Our starting design is a 71-residue minibinder, a helix and a small sheet forming its face toward the target, the flagellar assembly protein FliW from Micrococcales. Every structure and every effect on binding described here is predicted by computation, not measured.

The target sequence, possibly one domain of the protein: MTAITFVTPPPGLDARRFELLAEDDDGVYTLAALDAPGVEMLVLTPTRWVPDYAPAIPAADLDRIGAGDEEPVLLVVANARHGAVSVNLVAPVLVHPDTGAAVQAILEGQGHELRRELAPA

The starting binder: QLLFDLDIDEIDLDEVREKGKEKGIDIIFFFRSIRDKKGIVIKVVLYYKGKTKVFSSSEEFLNFLEKLLNQ

Computed backbone of the complex, before any changes:
Amino acid sequence: MTAITFVTPPPGLDARRFELLAEDDDGVYTLAALDAPGVEMLVLTPTRWVPDYAPAIPAADLDRIGAGDEEPVLLVVANARHGAVSVNLVAPVLVHPDTGAAVQAILEGQGHELRRELAPA
Amino acid sequence: QLLFDLDIDEIDLDEVREKGKEKGIDIIFFFRSIRDKKGIVIKVVLYYKGKTKVFSSSEEFLNFLEKLLNQ
Repeated sequence: MTAITFVTPPPGLDARRFELLAEDDDGVYTLAALDAPGVEMLVLTPTRWVPDYAPAIPAADLDRIGAGDEEPVLLVVANARHGAVSVNLVAPVLVHPDTGAAVQAILEGQGHELRRELAPA
Repeated sequence: QLLFDLDIDEIDLDEVREKGKEKGIDIIFFFRSIRDKKGIVIKVVLYYKGKTKVFSSSEEFLNFLEKLLNQ
């Protein structure tokens, strides 16, 4: 169970304090707002679910979470609809591994998919 | 119960984004699961030119996209 604090609310949300709650499936989590009941996002670890995902993380976003030279933990926001799961690869969540400081980066101009459907299990 | 369902699956988001790029706009979409008094709703967040707009209705979202891409 990990507390995550966004330095700036994710786009379209007013919440900054979240809890990362493990789901039954490996590498699947719910990111649930602590100060806005009912606000939550389904997120996946890209190393488990999108192993070819290799985004270029802007230094400005790393600076915002205080990461410096450290590699951030990446999470991608997922949607489960009609028995299928897709992920947004344009806007990963970056989490500082030690402090839990986070930002949702927006990777304009890198050619990433807005809706990447995951292969059926 | 989902409020914003059918229209997301029928929209070619890659095509919308490509049309935006032809106009110099990179349109980025987020889908948010938000709980309210009726249960869990999915909202669409549209990000472009550093601005955000949130939609809870497929009709409002499609109308906005049409206006944005026809400017």

The binder's first strand lies along the target, making backbone hydrogen bonds to Asn88, Glu40 and Gly38. From that strand, Phe30 packs on the target's Pro11, Ala91, Gln104 and Ile106, while Arg32 hydrogen-bonds to Gln104 and the Pro11 backbone. The binder's helix rests against the target's Leu114 and Arg115, and the binder's Asp9 forms a salt bridge with Arg81. This design is our first template, the best so far, against which replacements are judged.

## Round 1

F31S/S33H is predicted to leave binding about unchanged. On the binder's first strand, Ser31 gives up the phenylalanine's packing on the target's Asn79, while His33 trades a backbone pairing with Glu40 for packing on Arg81. Losses and gains may cancel, and we keep the template.

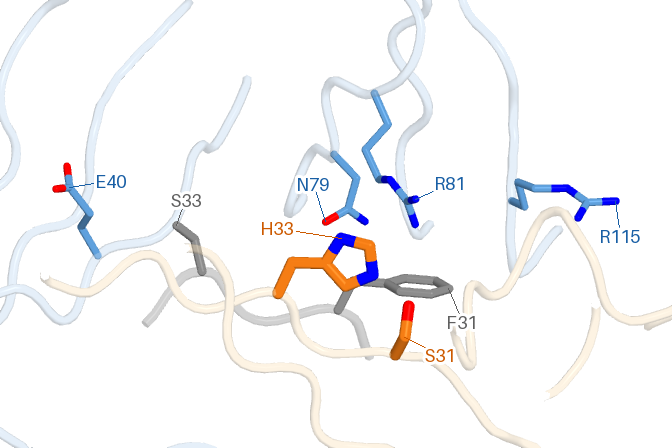
F31S/S33H near Glu40, Asn79 and Arg81, with old side chains gray, new ones orange and target residues blue. The close-ups each come from a single predicted structure, whose polar contacts are dashed; a bond that most other predictions lack is treated as absent in the text.

## Round 2

If I28T/F31Q/R32Q is engineered into this binder, the target is expected to find it a tighter partner. Thr28 leaves the target's Val90 and Leu114 for Ile106, and Gln31 only grazes the surface. Gln32 keeps the arginine's hydrogen bonds to Pro11 and Gln104, so these need no positive charge. The binder's Phe30 also gains packing on Asn88 and Val90. We cannot credit any one replacement, and all three enter the template.

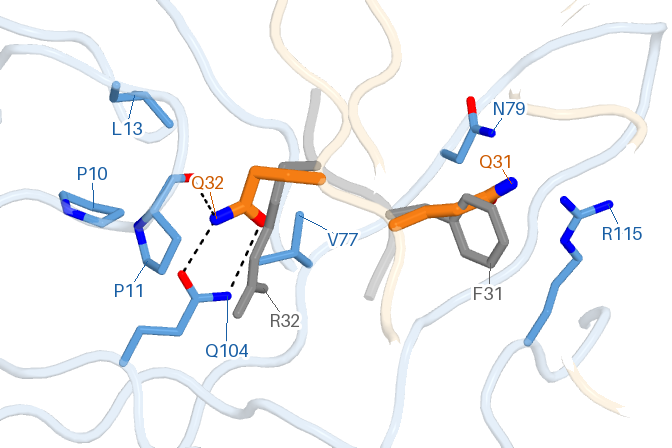
R32Q/F31Q near Pro11, Asn79 and Gln104, with the old binder laid onto the new pose.

## Round 3

Variant D9L/F30V/Q32M/K37H is modelled as a severely compromised binder, with no reliable placement on the target. Leu9 cannot form a salt bridge with the target's Arg81, Val30 is much smaller than the ring it replaces, and Met32 lacks glutamine's hydrogen-bonding amide. Any of these could matter; the binder's Lys37 was only marginally involved.

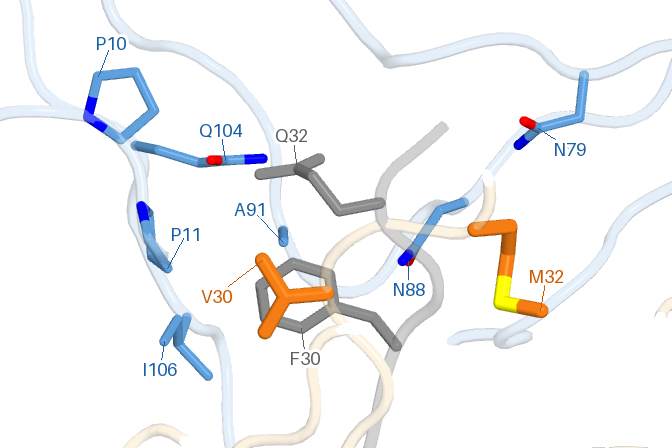
F30V/Q32M beside the target's Pro11, Asn88, Ala91, Gln104 and Ile106.

## Round 4

As for D14F/F30Y/R35E, the binder ends up binding worse in the prediction. Tyr30 keeps most of the ring's packing but loses the target's Gln104, and Phe14 on the helix loses touch with Leu114. Glu35 retains the backbone pairing with the target's Glu40, but turns a salt bridge into a meeting of negative charges, a plausible cost.

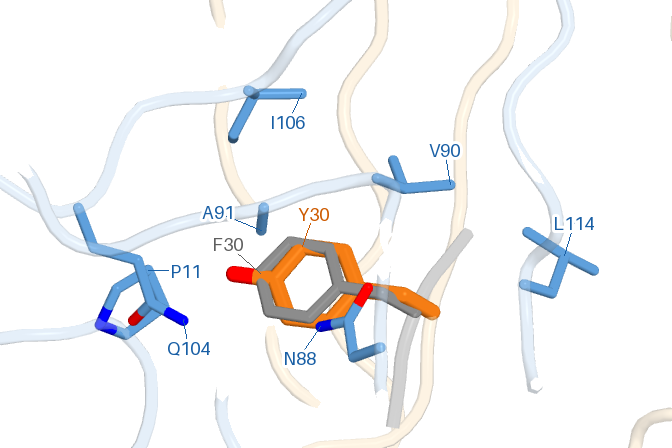
F30Y among the target's Asn88, Val90, Ala91, Gln104 and Ile106.

## Round 5

For D14L/F30H/Q32M/I42Q, predicted affinity is sharply down. No trustworthy complex emerges, so we can only reason from the template. His30 offers a smaller, more polar ring to a largely nonpolar patch, and Met32 again removes the amide. The binder's Asp14 and Ile42, which packed on the target's Leu114 and Arg81, change as well.

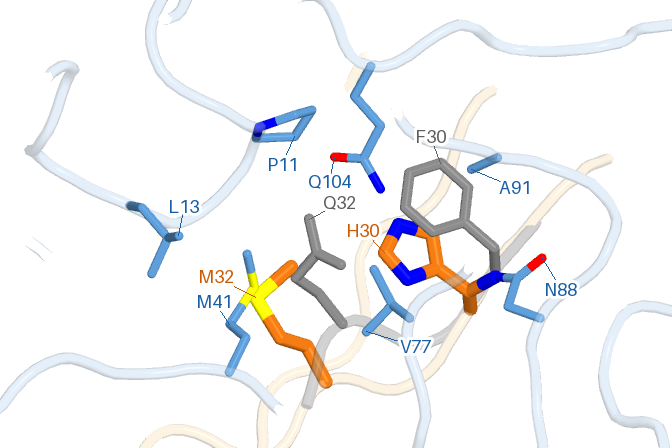
F30H/Q32M with the target's Pro11, Met41, Ala91 and Gln104.

## Round 6

R17H/Q32L/R35E/V54W greatly weakens predicted binding, leaving the binder's position uncertain. Leucine cannot make Gln32's side-chain hydrogen bonds, and Glu35 would face the target's acidic Glu40. Tryptophan may crowd the spot where Val54 met the target's Pro11 and Gly12, while His17 may not reach the His112 backbone as arginine did.

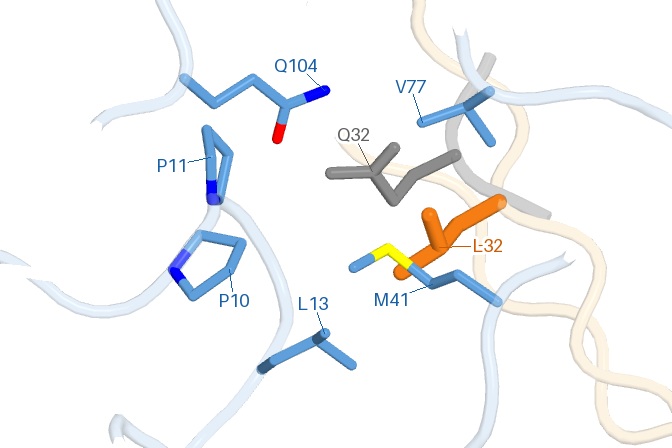
Q32L near the target's Pro11, Leu13, Met41 and Gln104.

## Round 7

With F29M/R35P/K37R/I42L built in, the target is expected to find a far looser partner, and no convincing arrangement appears. Three replacements are fairly conservative, which makes Pro35 the natural suspect. Proline has no backbone NH and fits strands poorly, so it could disrupt the pairing with the target's Glu40.

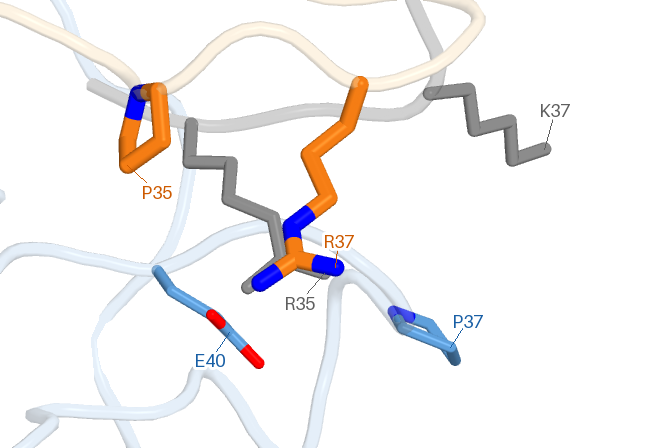
R35P/K37R near the target's Pro37 and Glu40, with the variant laid onto the earlier design's pose.

## Round 8

Variant D9N/F30D/D36N comes out of the computation as a much poorer binder, without a dependable binding mode. Asp30 would put a charge where a ring covered the target's Val90, Ala91 and Ile106, and burying charge is costly. Asn9 also removes the charge that paired with the target's Arg81; the binder's Asp36 had little contact to lose.

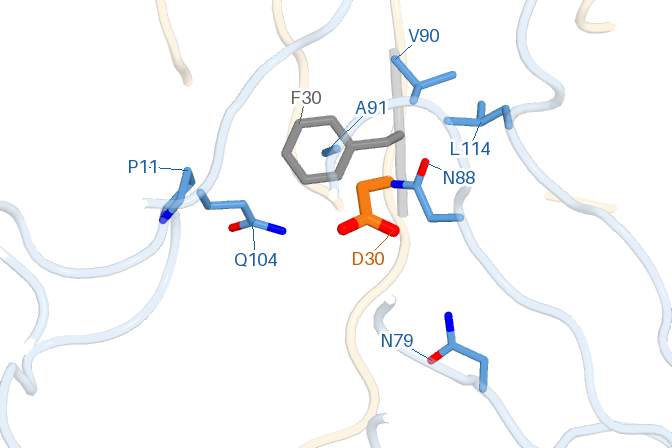
F30D facing the target's Asn88, Val90, Ala91 and Gln104.

## Round 9

As for F30L/Q32Y/I34N, the binder is predicted to bind worse. Its pose shifts, and Leu30 packs only on the target's Pro11. Tyr32 still hydrogen-bonds to the Pro11 backbone but not to Gln104, and Asn34 gives up packing on the target's Leu13. With the backbone pairing to Glu40 also gone, the whole strand seems less well seated.

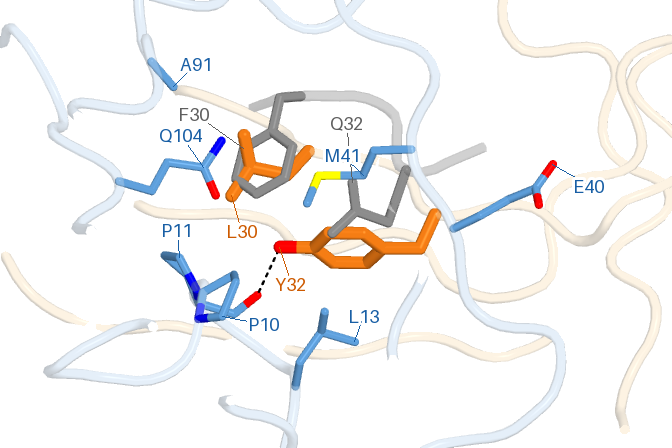
Q32Y/F30L near Pro11, Leu13 and Gln104, with the old binder laid onto the new pose.

## Round 10

For D9Q/R35Y, predicted affinity stays flat. The binder loses salt bridges to the target's Arg81 and Glu40, yet Tyr35 preserves the backbone pairing with Glu40 and adds a hydrogen bond to the Ala80 backbone. Neither bridge appears indispensable, though the new bond may compensate. The template stays.

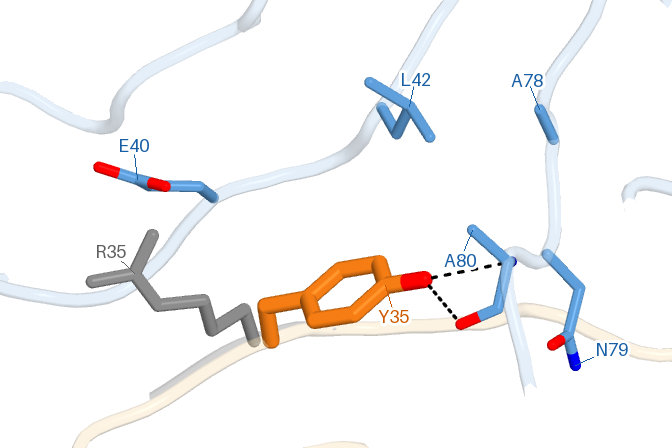
R35Y beside the target's Glu40, Asn79 and Ala80.

## Round 11

Y47A/T52N leaves computed binding essentially where it was. On the binder's second strand, Ala47 still packs on the target's Ile106 and Glu108, suggesting that the tyrosine ring is dispensable. On the third, position 52 moves from the target's Pro11 to Ile106. Neither replacement is adopted in this round.

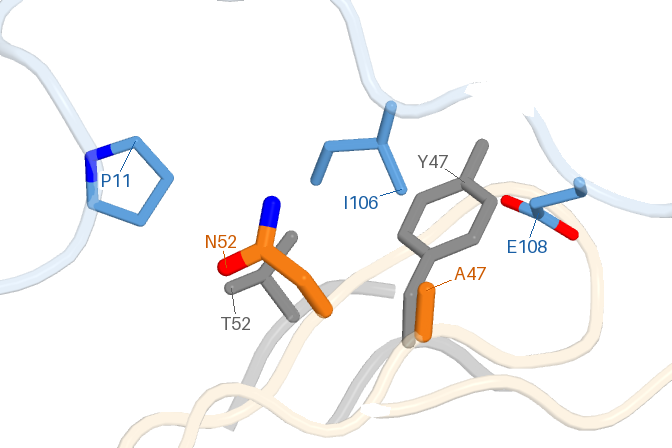
Y47A/T52N with the target's Pro11, Ile106 and Glu108.

## Round 12

If F29L/S33Y/I34F/Y47A goes into this binder, the target is expected to find it a far tighter partner. Tyr33 exchanges serine's hydrogen bond to the target's Asn79 for packing across Asn79 and Arg81. Phe34 meets the target's Leu13 with a larger side chain, while Leu29 remains peripheral.

Ala47 keeps its contacts, and the binder's neighbouring Lys49 and Gly50 gain backbone hydrogen bonds to the target's Glu108. Perhaps the smaller residue lets that loop approach, although Y47A brought no gain alongside T52N. The credit belongs to the combination, which becomes the template.

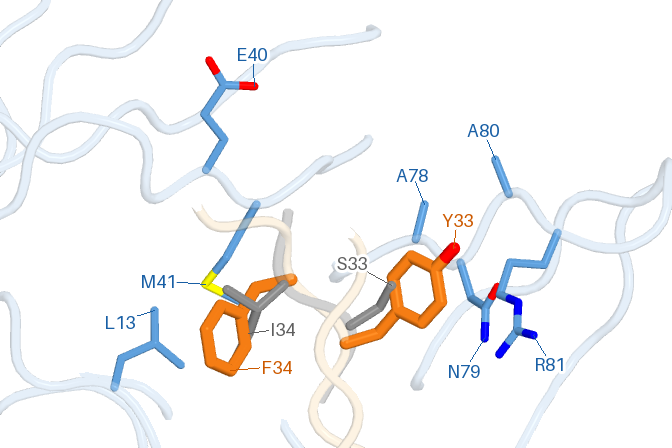
S33Y/I34F against the target's Leu13, Asn79 and Arg81.

## Round 13

Variant D9E/R17E is modelled as an improved binder. Glu9 keeps the salt bridge with the target's Arg81. Glu17 loses the hydrogen bond to the His112 backbone and only brushes Leu114, on which the binder's Leu13 now packs. These contacts do not clearly explain the gain. Both replacements are carried forward.

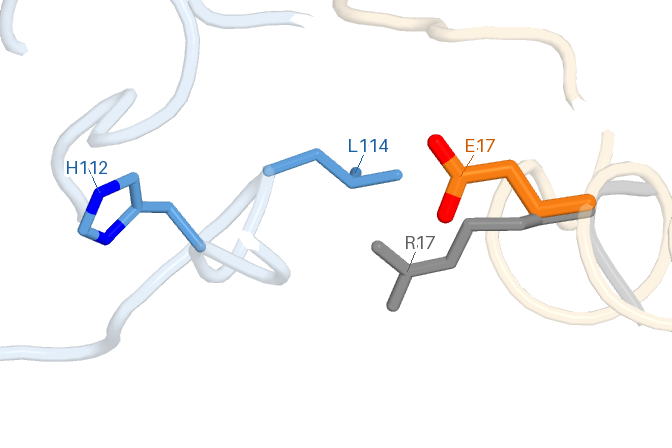
R17E near the target's His112 and Leu114.

## Round 14

As for T28N/F30M/Q32V, the binder ends up far worse in predicted binding and cannot be placed with confidence. Flexible Met30 may cover the target's nonpolar patch less well than a flat ring, and Val32 has no polar group to offer Pro11 or Gln104. The binder's Thr28, which packed on Glu108, is lost too.

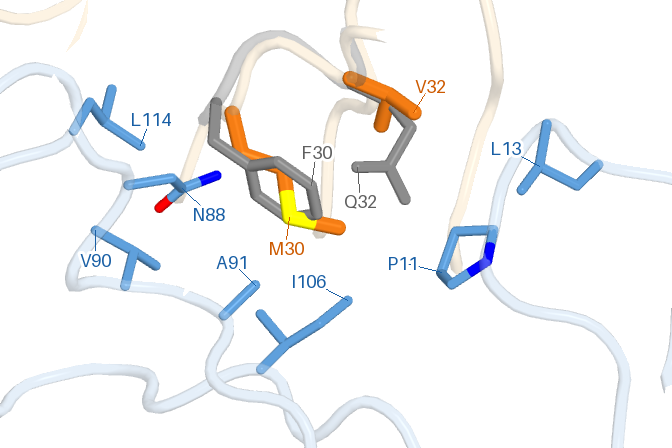
F30M/Q32V among the target's Pro11, Leu13, Val90, Ala91 and Ile106.

## Round 15

For E9V/E17L/F30D/G50M, computed affinity drops steeply, and the complex is poorly defined. Aspartate at position 30 is again a likely burden. In addition, Val9 cannot pair with the target's Arg81, and replacing the binder's Gly50 may strain the loop that bonds to Glu108.

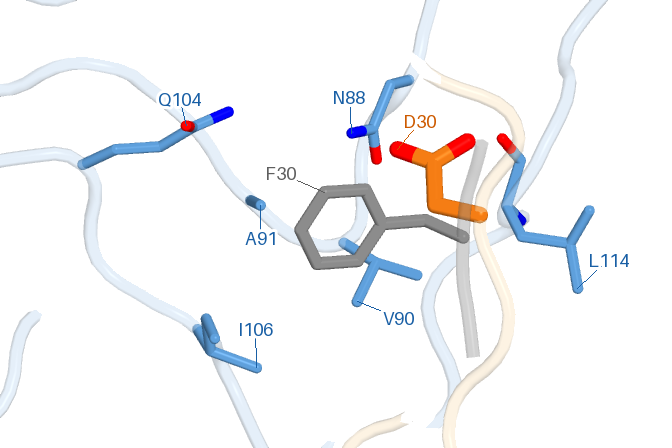
F30D near the target's Val90, Ala91 and Ile106, with the variant laid onto the earlier design's pose.

## Round 16

Q32F/Y33N/D36S is predicted to weaken binding greatly, with no credible fit to the target. Phe32 brings bulk but no hydrogen-bonding group to the target's Pro11 and Gln104, and Asn33 removes the ring that lay on Asn79. The binder's Asp36 hardly met the target, so Ser36 seems a less likely cause.

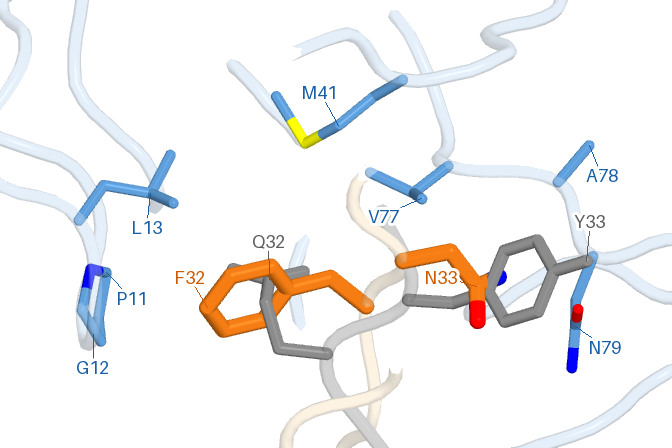
Q32F/Y33N beside the target's Pro11, Leu13, Met41 and Asn79.

## Round 17

Given D14N/E17Q/F30G/K51E, the target is expected to find a much looser partner. Here we do have a pose to read: Gly30 loses all of the ring's packing on the target's Asn88, Val90, Ala91 and Ile106. Asn14 slackens on the target's Leu114 while Gln17 settles onto it, and position 51 stays out of steady contact. The uncovered patch is the likeliest explanation.

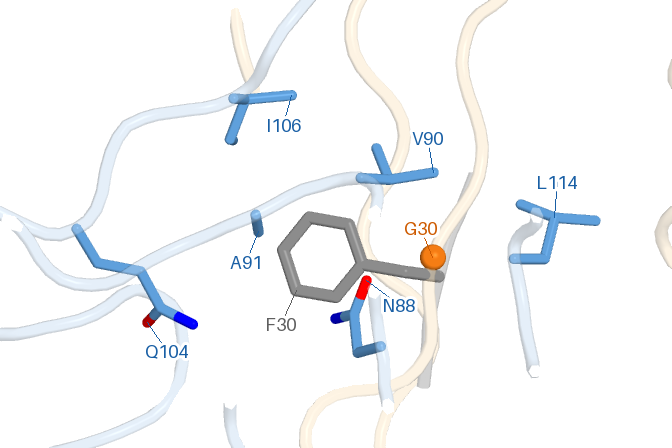
F30G opposite the target's Asn88, Val90, Ala91 and Ile106.

## Round 18

Variant D36T/K38E is modelled as a binder equivalent to the template, which we retain. Thr36, like the aspartate, only skims the target's Gly38 and Val39, and the binder's position 38 makes no lasting contact with either charge. These loop side chains probably contribute little.

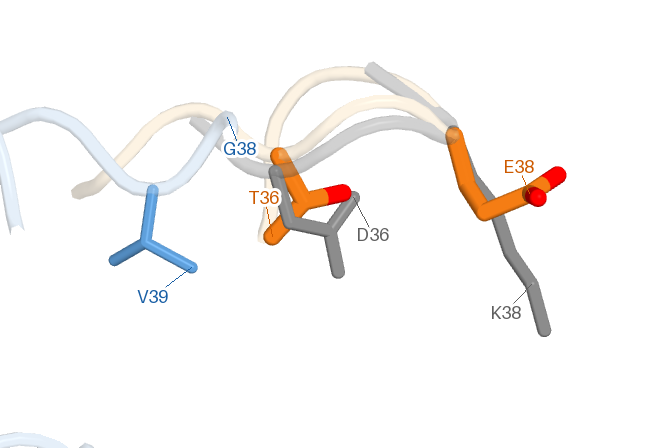
D36T/K38E near the target's Gly38 and Val39.

## Round 19

As for L13I/Q32A/K43E, the binder is predicted to bind far worse, and its placement becomes unreliable. Ala32 cannot reach the target's Pro11 and Gln104 as glutamine did. Glu43 lacks the lysine's donor group for the target's Gly12 backbone, and Ile13 could alter the helix's packing on Leu114.

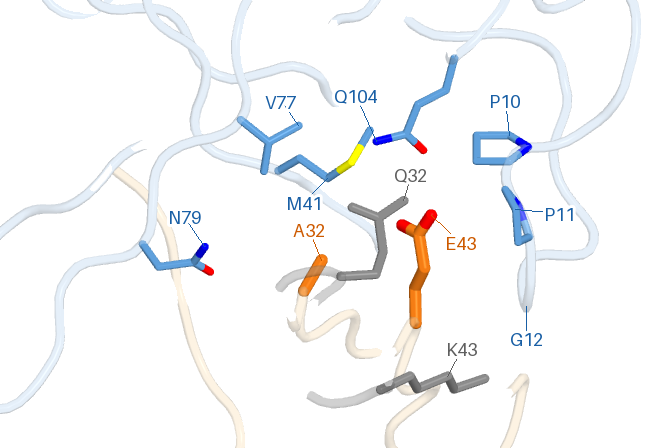
Q32A/K43E with the target's Pro11, Gly12 and Gln104.

## What FliW asks of a binder

The best design is the round 13 template, carrying D9E/R17E/I28T/F29L/F31Q/R32Q/S33Y/I34F/Y47A. It has a confidently modelled interface and is predicted to bind far better than the start.

Its sequence: QLLFDLDIEEIDLDEVEEKGKEKGIDITLFQQYFRDKKGIVIKVVLAYKGKTKVFSSSEEFLNFLEKLLNQ

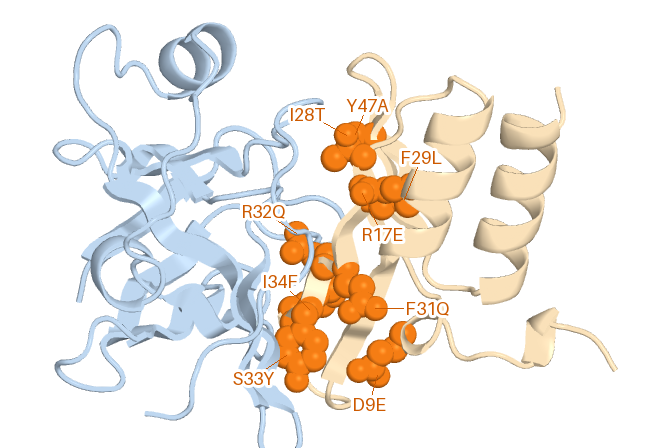
The final complex, with the target pale blue, the binder pale orange and side chains that differ from the start as orange spheres.

The predictions favor an interface built on the binder's first strand. Position 30 wants phenylalanine over the target's Asn88, Val90, Ala91 and Ile106. Position 32 wants a polar side chain, such as glutamine, that can bond to both Gln104 and the Pro11 backbone. Every variant that replaced Phe30 or Gln32 fared worse, though always with other changes present. Position 35 should keep its backbone paired with the target's Glu40, which arginine and tyrosine both allow.

Around this core, the predictions favor a combination of aromatic residues at 33 and 34, facing the target's Asn79 and Leu13, and alanine at 47, with the following loop bonded to Glu108. Glutamate suits 9 and 17 together, while the binder's loop positions 36 and 38 appear tolerant. They argue against small or charged residues at 30, nonpolar ones at 32, and proline or a negative charge at 35.